# Shaping a minibinder against a DjlA domain protein

The starting design is a 93-residue helical minibinder, and its target is a co-chaperone DjlA N-terminal domain-containing protein from Alphaproteobacteria.

Target sequence: MWQKIKSFTDKLMGQKLSGADLQDDEFQLAAVALMVHAARIDGFYSAEEARVMHRQIQKHFDISEEEATLLIKDADNAERDAIDLYKFTRKLNDELDNDGRKEIVRMLWKIVLADNEITPFEDNLIWRVSELLGVSTNDRIALREAVKASL

Starting design: SLEELYELEEKAAKEWEKKQPKEAKDPKLVYFINNAIEFYIWSWYREGDKFIDKASKEIRKFYAKFFKDSGILDRLLPLLKEVVEKFQKEKSQ

The binder's third helix lies across the target, from H37 and I41 to W127 and R128. Its first helix meets target Y86 and L132, and its fourth covers target P120 and F121. Each round makes substitutions in the running best binder. All structures and binding changes here are computed predictions, not experimental observations.

## Round 1: Y6F and R46I

Problem: In helix 1, binder Y6 touches target L85, Y86 and L132 and hydrogen-bonds to the Y86 backbone. In helix 3, binder R46 forms a salt bridge with target D123 and rests on W127, near the like-charged R140. Are Y6F and R46I good or bad for predicted binding?

Solution: Bad, and the model can no longer place the binder reliably. Both substitutions remove polar groups, but their effects cannot be separated. The starting design stays.

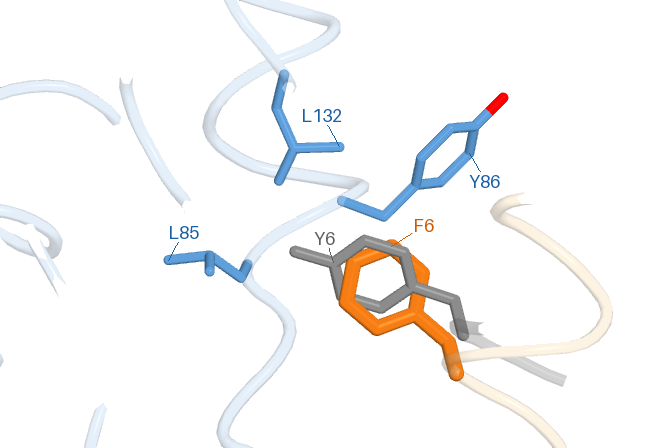
Y6F beside target L85, Y86 and L132, with the old side chain gray, the new one orange and target residues blue. Each close-up shows one of several predicted models, with close polar atoms joined by dashes; the text counts only contacts that most of the models share.

## Round 2: Y6L

Problem: Binder Y6 again starts against target L85, Y86 and L132. True or false: Y6L strengthens predicted binding.

Solution: False; it is essentially unchanged. Leucine keeps only the packing against target Y86, suggesting that tyrosine's ring and hydrogen bond are dispensable. Y6L is not kept.

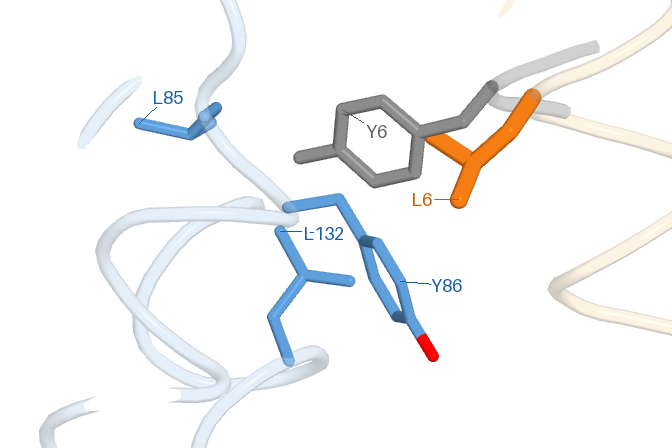
Y6L with target L85, Y86 and L132.

## Round 3: L2F and F32W

Problem: Binder L2, in helix 1, touches target L132, while binder F32, in helix 3, lies against target G43. Do L2F and F32W help or hurt predicted binding?

Solution: They help greatly, and both enter the running best. Binder F2 reaches target E131 as well as L132, and binder W32 stays on G43. Larger side chains may cover more surface, especially where glycine leaves room, but neither can be credited alone.

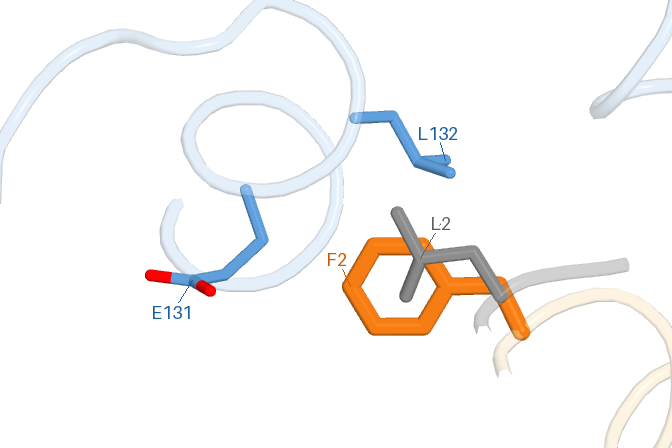
L2F with target E131 and L132.

## Round 4: E38Q, Y45K and F62Y

Problem: In helix 3, binder E38 hydrogen-bonds to target H37 and pairs with R128, and binder Y45 touches target W127. In helix 4, binder F62 contacts target D42, F44, T119 and F121. Are E38Q, Y45K and F62Y together expected to enhance or reduce affinity?

Solution: They are expected to enhance it, and all three carry forward. Binder Q38 hydrogen-bonds to target R128, binder K45 has no stable partner, and binder Y62 covers target T119, P120 and F121. Binder E9 also gains a hydrogen bond to target Y86. The gain despite a lost salt bridge may reflect a better overall fit.

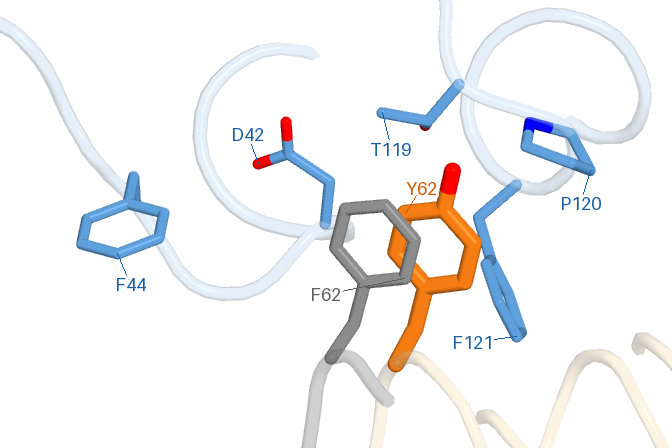
F62Y with target D42, F44, T119, P120 and F121.

## Round 5: Y63F

Problem: Binder Y63, in helix 4, hydrogen-bonds to the backbone of target I41 and leans on F121. Is Y63F good or bad for predicted binding?

Solution: Bad, so tyrosine stays. Phenylalanine holds neither contact. Since only the hydroxyl is removed, its hydrogen bond probably anchors the ring against the target.

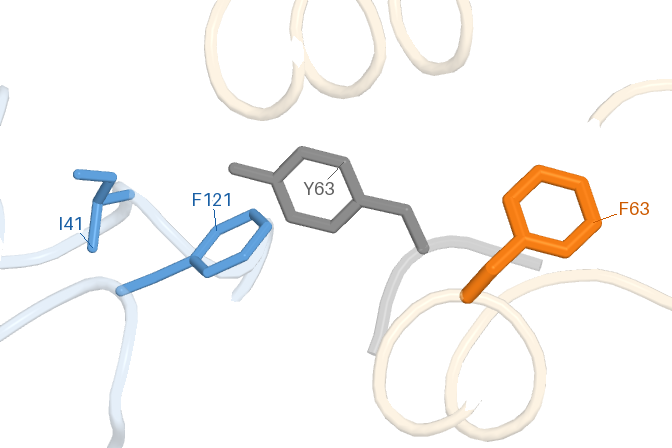
Y63F with target I41 and F121.

## Round 6: Y31I

Problem: Binder Y31, in helix 3, touches target R40, E79 and I83 and hydrogen-bonds to E79. True or false: Y31I strengthens predicted binding.

Solution: False; it gets weaker, and Y31 remains. Isoleucine only grazes target R40, E79 and R80. Shorter and lacking a hydroxyl, it seems poorly suited to this charged patch.

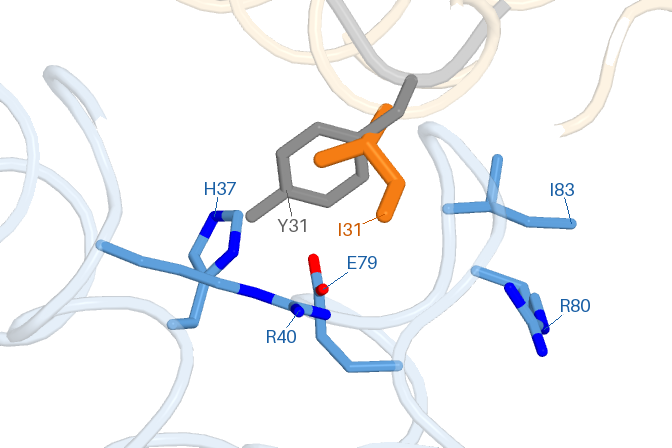
Y31I with target H37, R40, E79, R80 and I83.

## Round 7: Y6K

Problem: In the running best, binder Y6 packs only against target Y86. Does Y6K help or hurt predicted binding?

Solution: It helps, and joins the running best. Lysine still lies against target Y86, and binder Y31 gains a hydrogen bond to target H37. Leucine's earlier neutral result hints that charge or flexibility matters, but the contacts give no clear explanation.

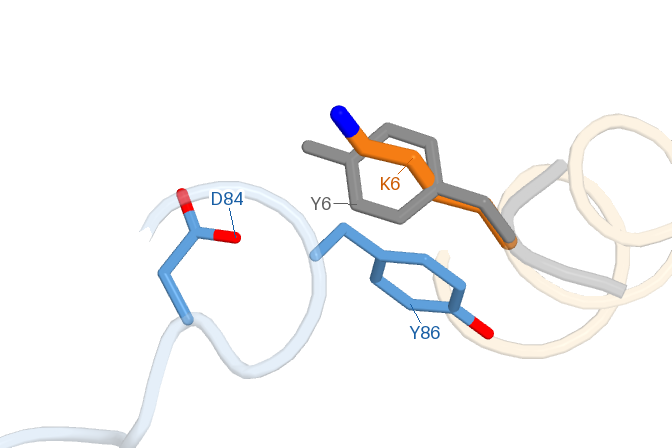
Y6K with target D84 and Y86.

## Round 8: N35V and E58D

Problem: Binder N35, in helix 3, brushes target H37, I41 and I83. Binder E58, in helix 4, rests on target P120. Are N35V and E58D expected to enhance or reduce affinity?

Solution: They are expected to reduce it, and are dropped. Binder V35 packs against target I41, and binder D58 against P120 and F121. The added contacts do not explain the decline.

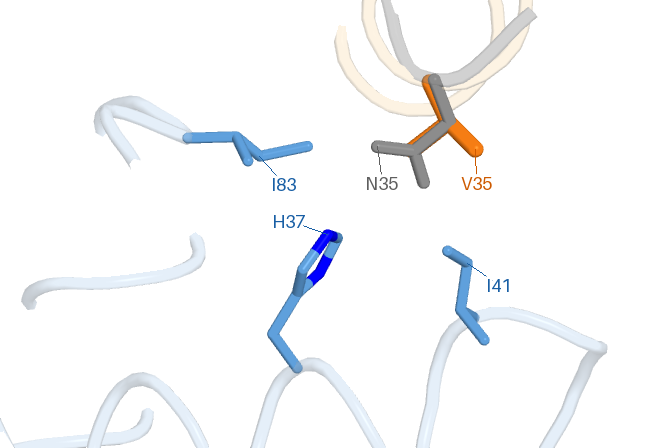
N35V with target H37, I41 and I83.

## Round 9: I41V

Problem: The binder's own I41, in helix 3, has no lasting target contact. Is I41V good or bad for predicted binding?

Solution: Neither, and it is not kept. Valine also stays off the target. The salt bridge from binder R46 to target D123 disappears, suggesting that it is not essential.

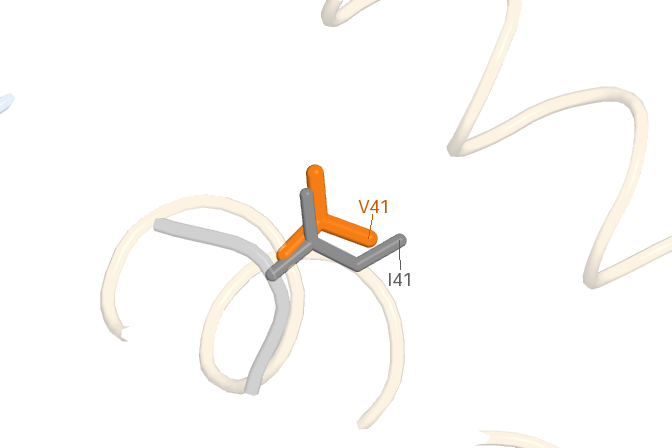
I41V, with no target residue close enough to draw.

## Round 10: K50D, E58I and V83L

Problem: Binder E58 touches target P120, whereas binder K50 (helix 4) and V83 (helix 5) make no steady contact. True or false: K50D, E58I and V83L strengthen predicted binding.

Solution: False; it stays about level, and none is kept. Binder I58 adds contact with target F121, while the other two remain off the interface. Position 58 apparently does not require an acid.

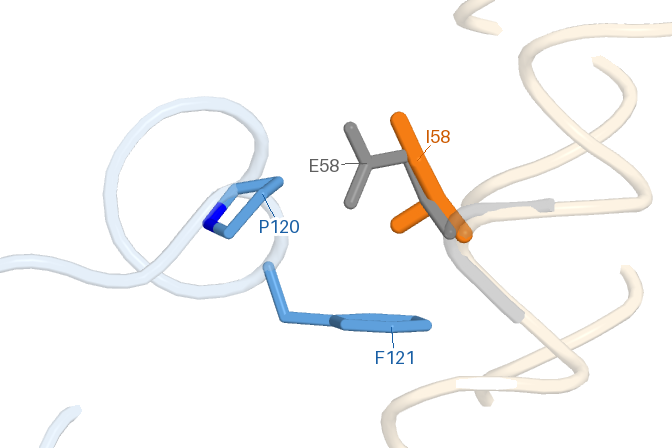
E58I with target P120 and F121.

## Round 11: A64G

Problem: Binder A64, in helix 4, has no regular partner on the target. Does A64G help or hurt predicted binding?

Solution: Neither, so alanine stays. Glycine makes no contact either, and its tendency to loosen helices has no evident effect.

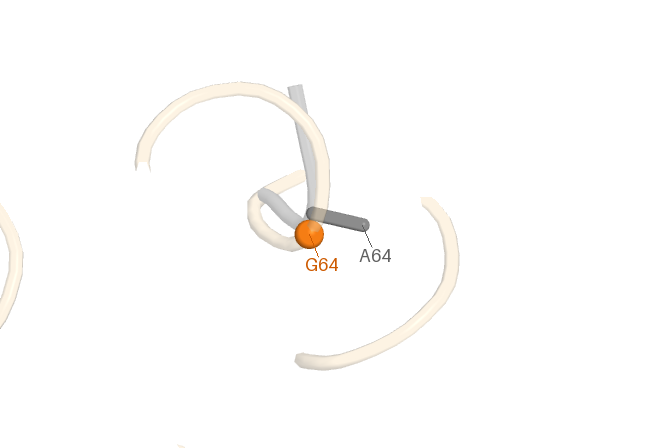
A64G, with no target residue close enough to draw.

## Round 12: V30K

Problem: Binder V30, in helix 3, makes no sustained target contact. Is V30K expected to enhance or reduce affinity?

Solution: It is expected to do neither, and is set aside. Lysine finds no stable partner. Binder W32 gains contact with target I41, while binder Y31 and R46 lose their bonds to target H37 and D123. These shifts may be minor or may cancel.

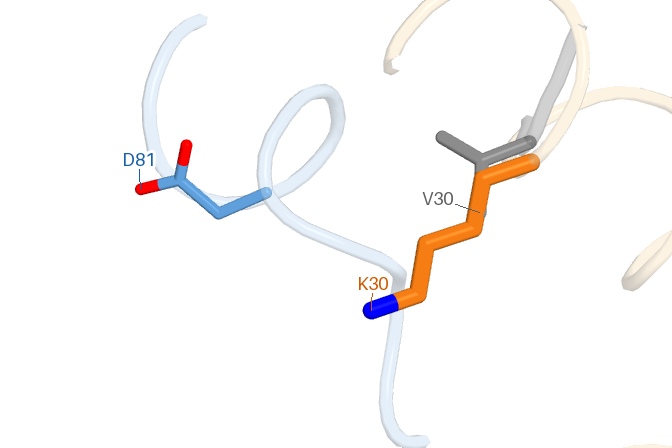
V30K with target D81.

## Round 13: K22E and W44Y

Problem: Binder K22 (helix 2) and W44 (helix 3) do not consistently touch the target. Are K22E and W44Y good or bad for predicted binding?

Solution: Neither, and the running best stands. Both replacements stay off the interface, which probably explains why a reversed charge and a smaller ring matter little.

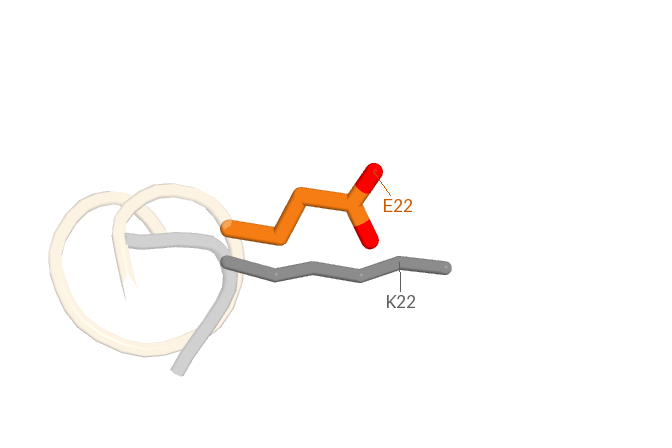
K22E, with no target residue close enough to draw.

## Round 14: E17F, R60Y and L77F

Problem: Binder E17, R60 and L77, in helices 1, 4 and 5, all lack steady target contacts. True or false: E17F, R60Y and L77F strengthen predicted binding.

Solution: False; it weakens, and all are discarded. None of the new rings engages the target. They might disturb the binder's own packing, though the contacts cannot show this.

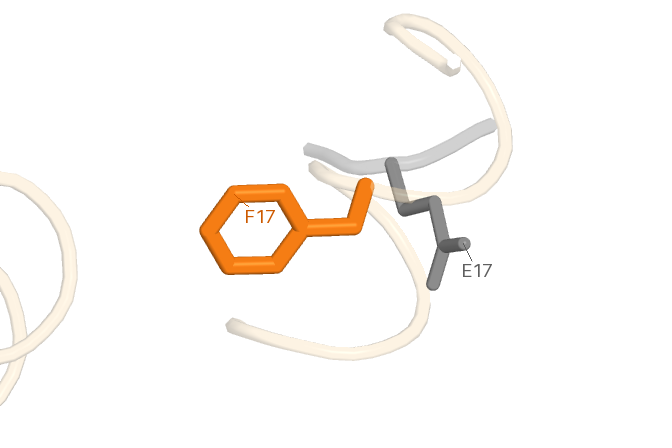
E17F, with no target residue close enough to draw.

## Round 15: N35D and Y62N

Problem: Binder N35 lightly touches target H37, I41 and I83, and binder Y62 covers target T119, P120 and F121. Do N35D and Y62N help or hurt predicted binding?

Solution: They hurt badly, and are dropped. Binder D35 gains a hydrogen bond to target H37 and a salt bridge to R128, but binder N62 retains only target F121. Binder F39 and E58 lose target P120, and binder Y31 loses its bond to target E79. Lost aromatic cover is a plausible cause, although D35 may contribute.

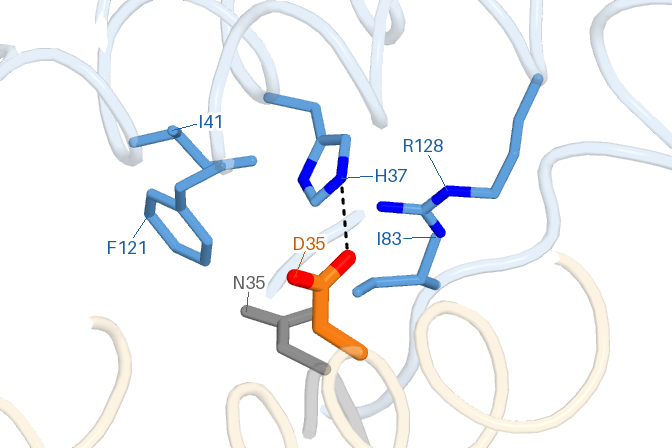
N35D with target H37, I41, I83, F121 and R128.

## The overall best design

The round 7 design carries L2F, Y6K, F32W, E38Q, Y45K and F62Y. It is predicted to bind far better than the start, with a confidently modelled interface.

Final design: SFEELKELEEKAAKEWEKKQPKEAKDPKLVYWINNAIQFYIWSWKREGDKFIDKASKEIRKYYAKFFKDSGILDRLLPLLKEVVEKFQKEKSQ

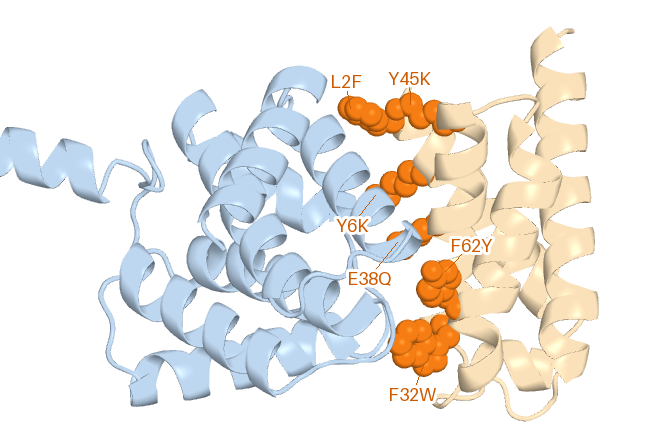
The final complex, with the target pale blue, the binder pale orange and side chains that differ from the start as orange spheres.

## What this target wants

The predictions favor nonpolar cover over target P120 and F121, supplied by binder F39, I59, Y62 and Y63, while binder W42 spans target Y86, W127, R128, E131 and L132. They also favor large aromatics at binder positions 2 and 32, though these are tested only together.

The clearest single-substitution evidence supports lysine at binder position 6 and tyrosines at 31 and 63, whose hydroxyls reach target E79 and the I41 backbone. In the final model, binder Q38, K45 and R46 add polar links to target R128, E131 and D123, respectively.

The predictions argue against removing those tyrosine hydroxyls. From combined substitutions, they also caution against shrinking binder Y62, replacing N35, pairing Y6F with R46I, or adding several aromatics away from the interface. Extra contacts alone do not reliably improve predicted binding.